# Substitutions in a nanobody designed against a Lactobacillus DUF2087 protein

The target is a DUF2087 domain-containing protein from Lactobacillus.

Target sequence: MRYIDADGVVKVWPGKAKNRLLILKYLATKFEPTKKYSEQEVNLTLMHFVSDYVTRRRDLIENHFLNRTDDGRIYWLNEANRVKD

Starting nanobody (the binder, numbered sequentially along the chain): EVQLVESGGGVVQPGGSLRLSCAASGFTKRPPLMSWVRQAPGKGPEWVSSINIKFGNTLYADSVKGRFTISRDNSKNTLYLQMNSLRPEDTALYYCARDFIPSIFKSGKYSSQGTLVTVSS

This is the structural model for those sequences.
């Protein structure tokens, strides 16, 4: 299924939740595992790949791909996917 | 191979306007994120604004939102920053950059010279 173009840009937000999670997982790969980000740095990272970066940032938090502080000042990658095998 | 040359800086009174330009050469087909960064005397670099060339969506630092507008003319490979309602705190050397700036402290290759904006009465 082709939601992402040759430049890595998300062209279409899928209708099915399963496919949306795949897109969110793809976006999560754009964050470095050991870095802390401000909200604007998260926005800057996402705006490379999506036009609606505010909505996608919220989706990444709600689906546990990113973590943040309660005040939203610091974001970081959830490394739960680090465990393989 | 990408070269970036800023221009359009100058001295202006508070409340005035300036339009900065960034001429780019050596661009490939990939649509880059383009940014403006400024450095005030004695301070570290401060991100100002970014634009995604493909989507046209923009992002602004809170300190400039509503006063500055970033844009690009794709036919000329030129990035612009329209600065309105200028304040003394906008005084800085302004650079353009082709990369995005998440958590960047690196002295990246944003520009060789920058363009100086001085806002004073």
């Amino acid at each position: 299924m082709r939601y992402i173009d040759a430049d890595g840009v998300v062209k279409v937000w899928p209708g099915k939740a399963k496919n949306r999670l795949l897109i969110l997982k793809y976006l999560a790969t754009k964050f470095e595992p050991t870095k802390k980000y401000s909200e604007q740095e998260v926005n800057l990272t996402l705006m490379h790949f999506v036009s609606d970066y505010v909505t996608r940032r919220r989706d990444l938090i709600e689906n546990h791909f990113l973590n943040r502080t309660d005040d939203g000042r610091i974001y970081w990658l959830n490394e739960a996917n680090r465990v393989k095998d | 191979e990408v070269q970036l040359v800023e221009s359009g800086g100058g001295v202006v009174q508070p409340g005035g306007s300036l339009r900065l330009s960034c001429a780019a050469s050596g661009f490939t087909k990939r649509p880059p994120l383009m940014s403006w960064v400024r450095q005030a005397p004695g301070k570290g670099p401060e991100w100002v604004s970014s634009i995604n060339i493909k989507f046209g969506n923009t992002l602004y630092a809170d300190s400039v939102k509503g006063r500055f507008t970033i844009s690009r003319d794709n036919s000329k490979n030129t990035l612009y920053l329209q600065m309105n309602s200028l304040r003394p705190e906008d005084t800085a050397l302004y650079y353009c950059a082709r990369d995005f700036i998440p958590s960047i402290f690196k002295s990246g290759k944003y520009s060789s010279q920058g363009t100086l904006v001085t806002v004073s009465s």

All structures and binding changes described here are computational predictions, not experimental observations.

## Positions in the CDR3 and CDR1 loops

Modelling of I104E against the target places it level with the parent, meaning the best design so far, here the starting nanobody. Binder I104 has no consistent contact with the target, and the glutamate replacing it only grazes target E32. Exchanging a hydrophobic side chain for an acid probably matters little because neither is much engaged. I104 is retained.

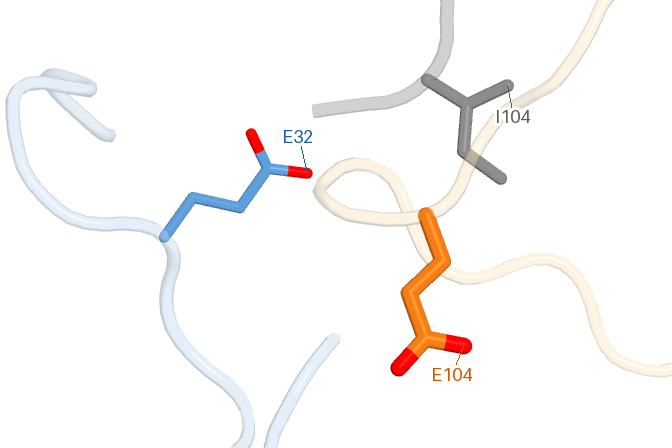
I104E near target E32, with the old binder overlaid on the new pose, the old side chain in gray, the new one in orange and the target residue in blue. Each close-up shows one of several predicted models, with close polar atoms joined by dashes; the text goes by what most predictions agree on, which may be fewer bonds.

Carrying S103N, the binder is essentially unchanged in predicted binding. The serine brushes target Y37 and E41, whereas the asparagine brushes target K35. One small polar residue replaces another and the contacts stay marginal, so the parent keeps S103.

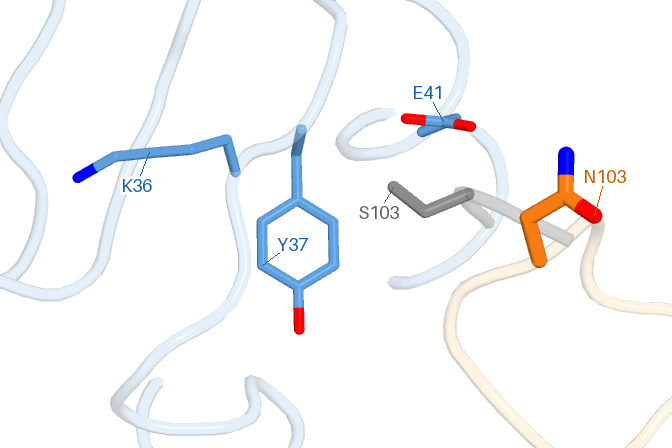
S103N with target K36, Y37 and E41.

The R30W variant is expected to bind the target about as well as the parent. Neither arginine nor tryptophan at this CDR1 position holds a contact with the target in these models. A large aromatic ring offers ample surface for burial, but here it apparently finds nothing to lie against. The substitution is not adopted.

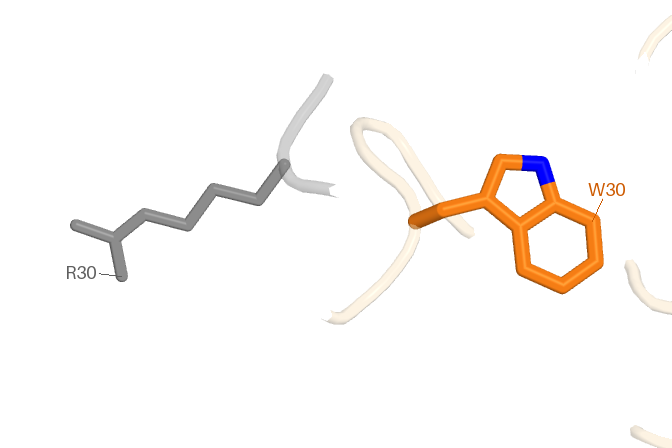
R30W, with the old binder overlaid on the new pose and no target residue near enough to draw.

With L33F, the modelled complex stays about as stable as before. Binder L33 rests against M47 and H48 in a target helix, and phenylalanine keeps both contacts while also reaching target L44. The site seems to accept a somewhat larger hydrophobic residue without rewarding the added contact, and leucine remains.

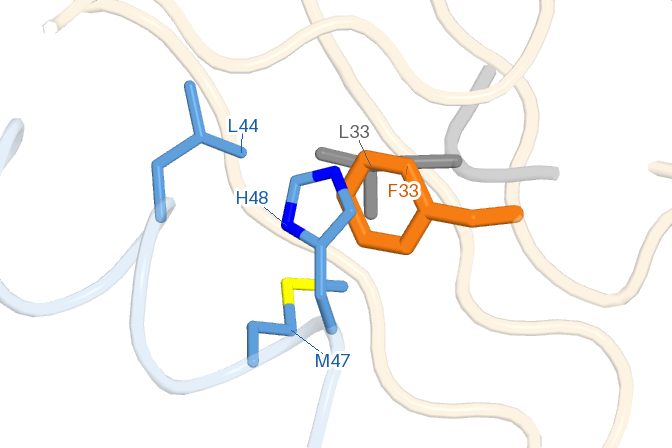
L33F with target L44, M47 and H48.

The computed verdict on R30Q is that binding holds steady. Glutamine, like the arginine it replaces, makes no lasting contact with the target. Elsewhere, binder P32 settles against target H48 and binder F100 against target L44, but these additions bring no clear advantage. The parent retains R30.

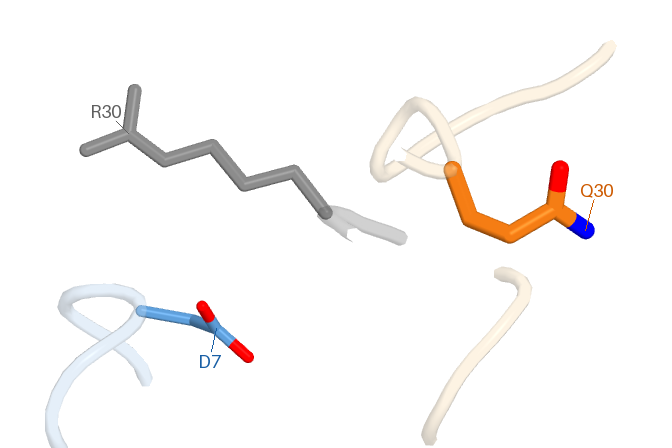
R30Q with target D7.

P31G makes no appreciable difference to predicted binding. Binder P31 does not engage the target, and glycine only skims target H48. Glycine frees a backbone that proline restrains, so the result suggests that rigidity at this position is not essential. The variant is set aside.

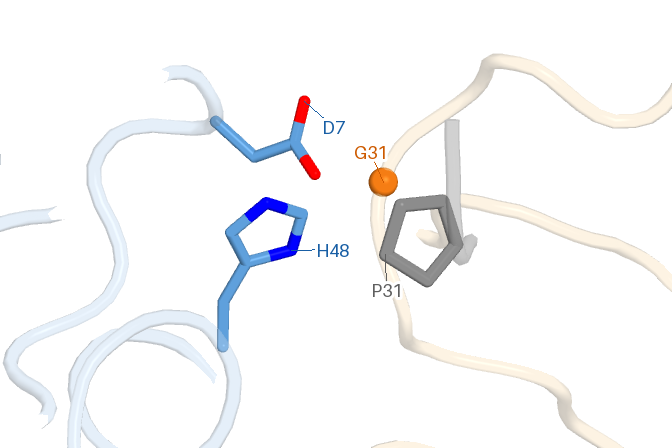
P31G with target D7 and H48.

Computation places S103R on a par with the parent. In place of the serine's glancing contacts with target Y37 and E41, the arginine forms a salt bridge with target E32. The charge pair may only just repay the cost of shedding water and ordering a long side chain, as is common at protein surfaces. The starting nanobody is still the parent.

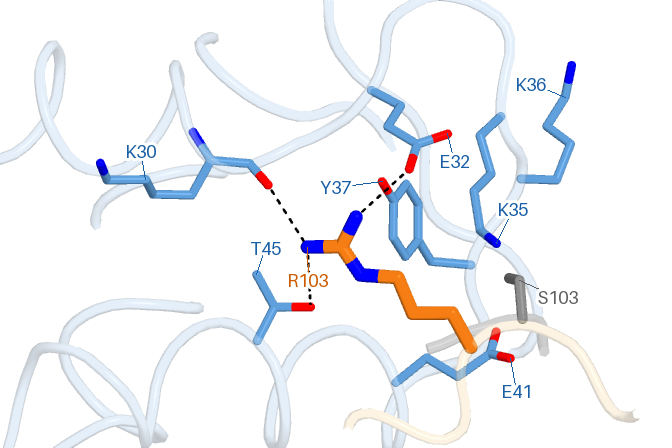
S103R among target residues including E32, K35, Y37 and E41.

Carrying P32R, the binder is improved in predicted binding relative to the parent. The proline has no persistent target contact, whereas the arginine lies against target H48 and F49. Other contacts appear with it: binder S50 meets target M47, and binder F100 meets target L44 while its backbone hydrogen-bonds to target H48.

Arginine's long aliphatic stem and flat guanidinium group both suit aromatic neighbours. The gain plausibly reflects this packing together with a closer seating of the binder along the helix. P32R is carried forward in the new parent.

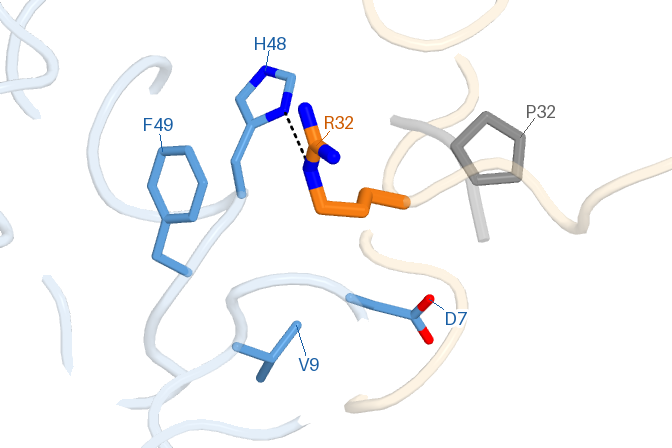
P32R with target D7, V9, H48 and F49.

## CDR2 and the residues around target M47 and H48

The F55G variant is expected to bind far less tightly than the parent. Binder F55, in CDR2, covers the target loop residues V9, V50 and S51, while glycine retains only a faint contact with target S51. The two valines offer a nonpolar patch well suited to a phenyl ring, and uncovering it probably explains much of the loss. F55 stays.

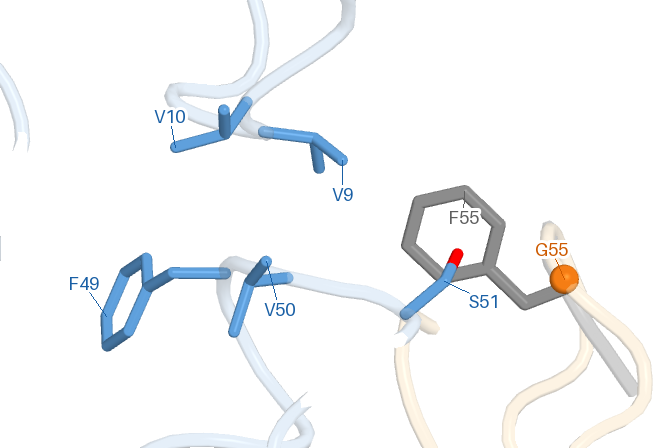
F55G with target V9, V10, F49, V50 and S51.

With I101H, the complex is predicted to hold together much as before. Binder I101 leans on target H48, whereas the histidine sits against target T45 and hydrogen-bonds to it. This looks like an even trade of one contact on the helix for another, and the substitution is not taken up.

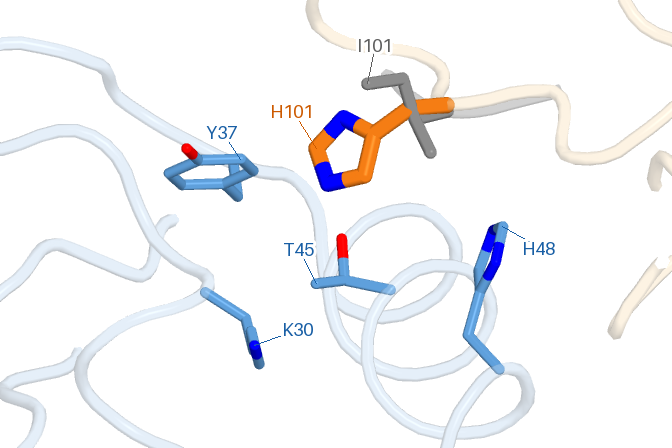
I101H with target K30, Y37, T45 and H48.

For F55S, the computed verdict is worsened binding. Serine holds none of the ring's contacts with target V9, V50 and S51. Binder R32 also loses its packing against target F49, and the backbone of binder Y60 loses a hydrogen bond to target Q40. Taken with the glycine variant, this suggests that position 55 needs nonpolar bulk that a small residue cannot supply. The parent is unchanged.

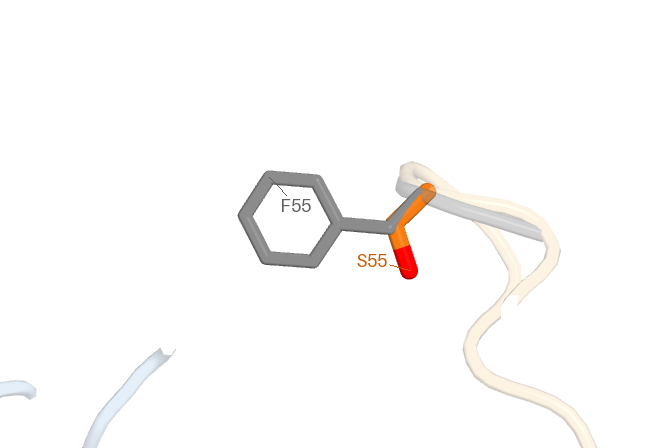
F55S, with the old binder superimposed on the new pose and no target residue close enough to show.

N52Y makes predicted binding much weaker. Binder N52 hydrogen-bonds to the backbone of target M47, an interaction that depends on a short polar group at the proper distance. The tyrosine variant cannot be placed reliably on the target, so its contacts are unknown. A reasonable inference is that the ring is too large for a site so near the target's main chain. N52 is retained.

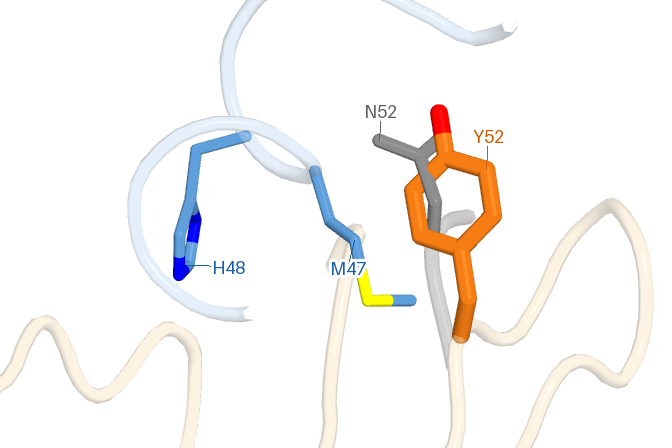
N52Y with target M47 and H48.

Modelling of L33G places it far below the parent. Glycine gives up the leucine's packing against target M47 and H48, and the surrounding contacts rearrange. Binder R32 leaves target F49 and gains a hydrogen bond to the backbone of target D7. Binder F100 loses both its contact with target L44 and its backbone hydrogen bond to target H48, packing instead against target M47 and H48.

F100 thus appears to shift toward the vacated surface without making up for the missing side chain. The leucine may both cover the helix and position its neighbours, and it remains in the parent.

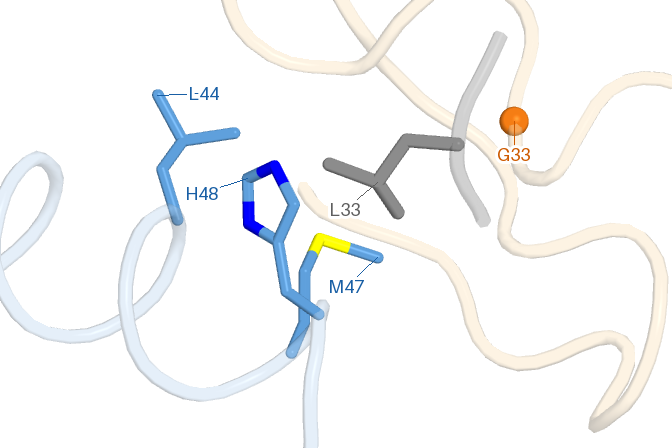
L33G with target L44, M47 and H48.

Carrying N57T, the binder improves on the parent in computed binding. The asparagine hydrogen-bonds to the backbone of target S51, whereas the threonine packs against that residue. Nearby, binder N52 gains a hydrogen bond to the backbone of target H48. The compact, branched threonine may let CDR2 fit more closely, so that a hydrogen bond surrendered at one position is recovered at another. N57T joins P32R in the parent.

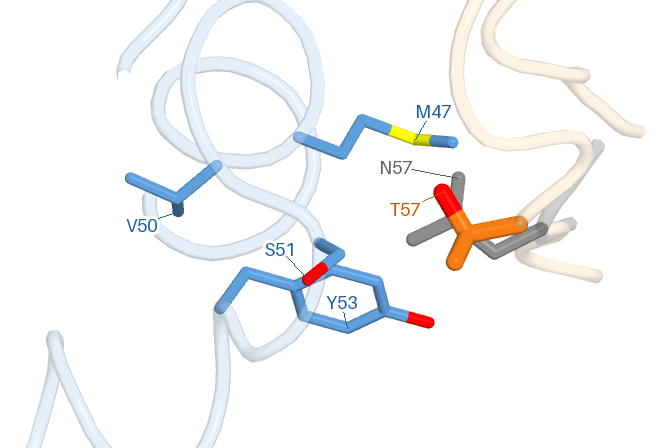
N57T with target M47, V50, S51 and Y53.

## CDR3 beside the target helix

The P102L variant is predicted to bind less tightly than the parent. Binder P102 sits against target E41 and L44, while leucine contacts target Y37 and E41. The salt bridge from binder K29 to target D7 is lost, as is the packing of binder I101 against target H48. Proline's compact ring may hold CDR3 in a shape that the more flexible leucine does not maintain. P102 is kept.

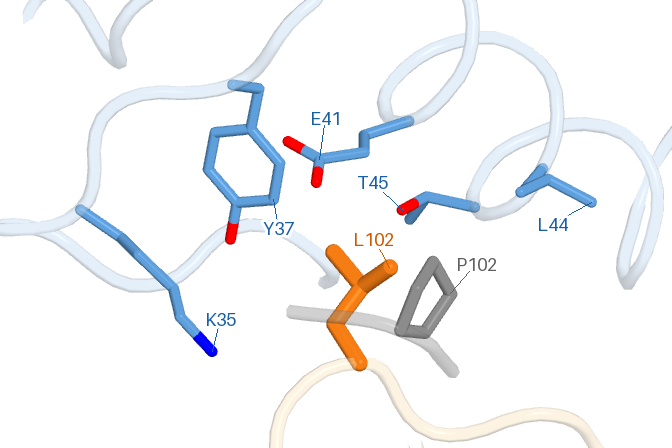
P102L with target K35, Y37, E41, L44 and T45.

Owing to I101T and F105L, introduced together, the modelled complex strengthens. The isoleucine's packing against target H48 gives way to light threonine contacts with target L44 and H48. Neither phenylalanine nor leucine at binder position 105 engages the target consistently, and binder K29 loses its salt bridge to target D7. These contacts do not explain the improvement, and neither substitution is tested alone, so the credit belongs to the pair. Both enter the parent alongside P32R and N57T.

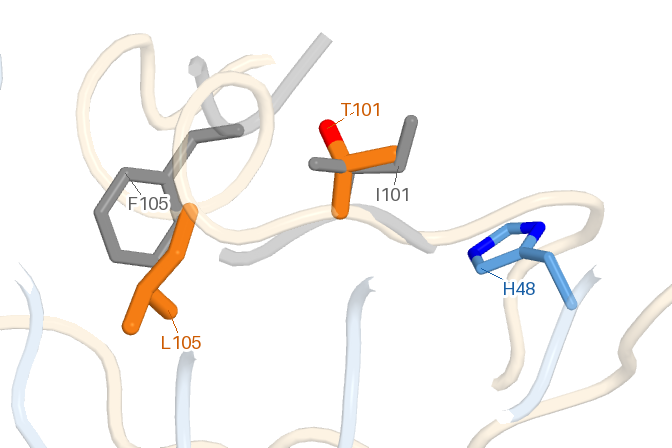
I101T and F105L, shown with target H48.

For P102L in this updated parent, the predicted verdict is again worsened binding. The proline now contacts target Y37, E41 and L44, of which leucine keeps only the latter two. Binder N52 also loses its hydrogen bond to the backbone of target H48. The contacts lost differ between the two backgrounds, which points to a role for proline in the overall fit more than in any single interaction. The substitution is not adopted.

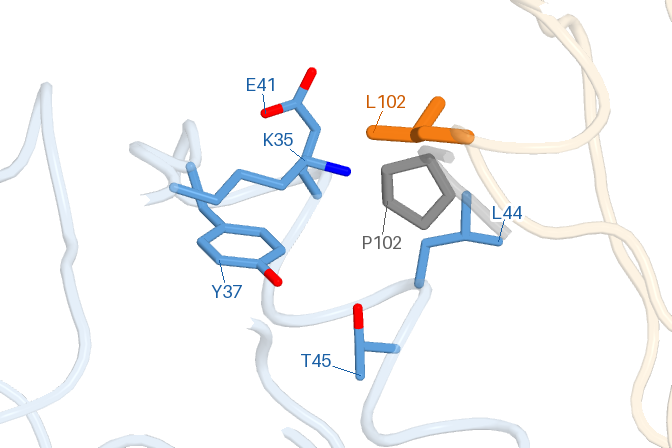
P102L in the binder carrying I101T and F105L, with target K35, Y37, E41, L44 and T45.

## CDR1 on either side of binder R32

P31R makes computed binding weaker. Neither proline nor arginine at position 31 holds a target contact, but the adjacent binder R32 loses its packing against target F49. Glycine is tolerated here in the starting design, so removing proline may not itself be the cause. Another positive charge among binder K29, R30 and R32 could instead disturb the loop. The parent keeps P31.

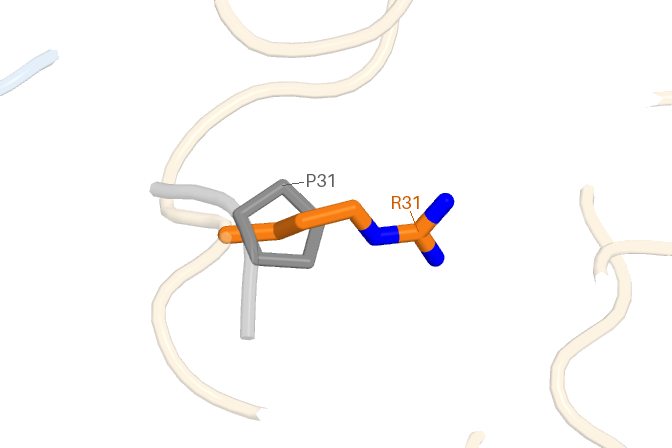
P31R, with no target residue near enough to draw.

Modelling of L33W against the target places it far below the parent. Leucine fits against target M47 and H48, whereas the tryptophan variant yields no dependable bound arrangement from which to read contacts. Together with the tolerated phenylalanine and the strongly disfavored glycine, this suggests a site that needs hydrophobic filling but lacks room for an indole. L33 is retained.

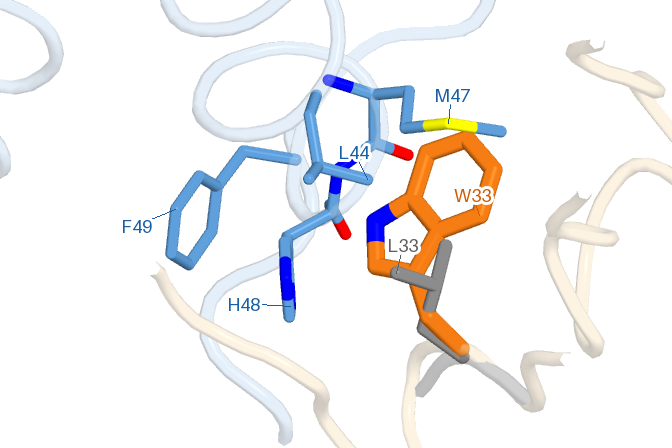
L33W overlaid on the earlier design's pose, with target L44, M47, H48 and F49.

## The interface as a whole

The best design overall carries P32R, N57T, I101T and F105L. Its predicted binding is far better than that of the starting nanobody, and its interface is modelled with moderate confidence.

Final sequence: EVQLVESGGGVVQPGGSLRLSCAASGFTKRPRLMSWVRQAPGKGPEWVSSINIKFGTTLYADSVKGRFTISRDNSKNTLYLQMNSLRPEDTALYYCARDFTPSILKSGKYSSQGTLVTVSS

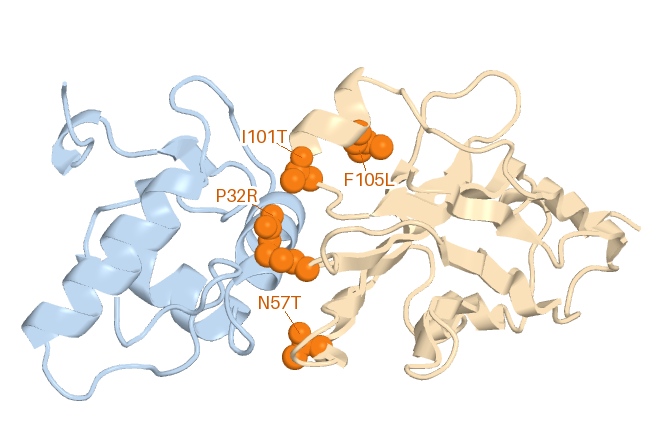
The whole final complex, with the target in pale blue, the binder in pale orange and the side chains that differ from the start as orange spheres.

The predictions favor a binder that covers the target helix around L44, M47, H48 and F49, together with the neighbouring loop patch of V9, V50 and S51. Arginine is preferred to proline at binder position 32, where in the final model it packs against target V9, H48 and F49 and hydrogen-bonds to H48. Binder position 33 calls for a hydrophobic residue such as leucine, with phenylalanine equivalent in the starting background, and position 55 for a large nonpolar group such as a phenyl ring.

Compact residues are favored at several other sites: binder N52 for hydrogen bonds to the backbone of target M47 and H48, binder T57 against target S51, and binder P102 against target Y37, E41 and L44. Binder T101 and L105 are supported only as a pair. Binder W47, S50, K54, T58, L59, Y60 and F100 also contact the target, but no variant tests their preferences.

The substitutions tried at binder positions 30, 103 and 104 offer no predicted gain, even when one adds a salt bridge. That tolerance applies to the starting design and may not carry over, since in the final model binder R30 pairs with target D7 and binder S103 hydrogen-bonds to target E32. The changes to the binder that the predictions disfavor are glycine at 33, glycine or serine at 55, oversized rings such as tryptophan at 33 or tyrosine at 52, leucine in place of P102, and a further arginine at 31.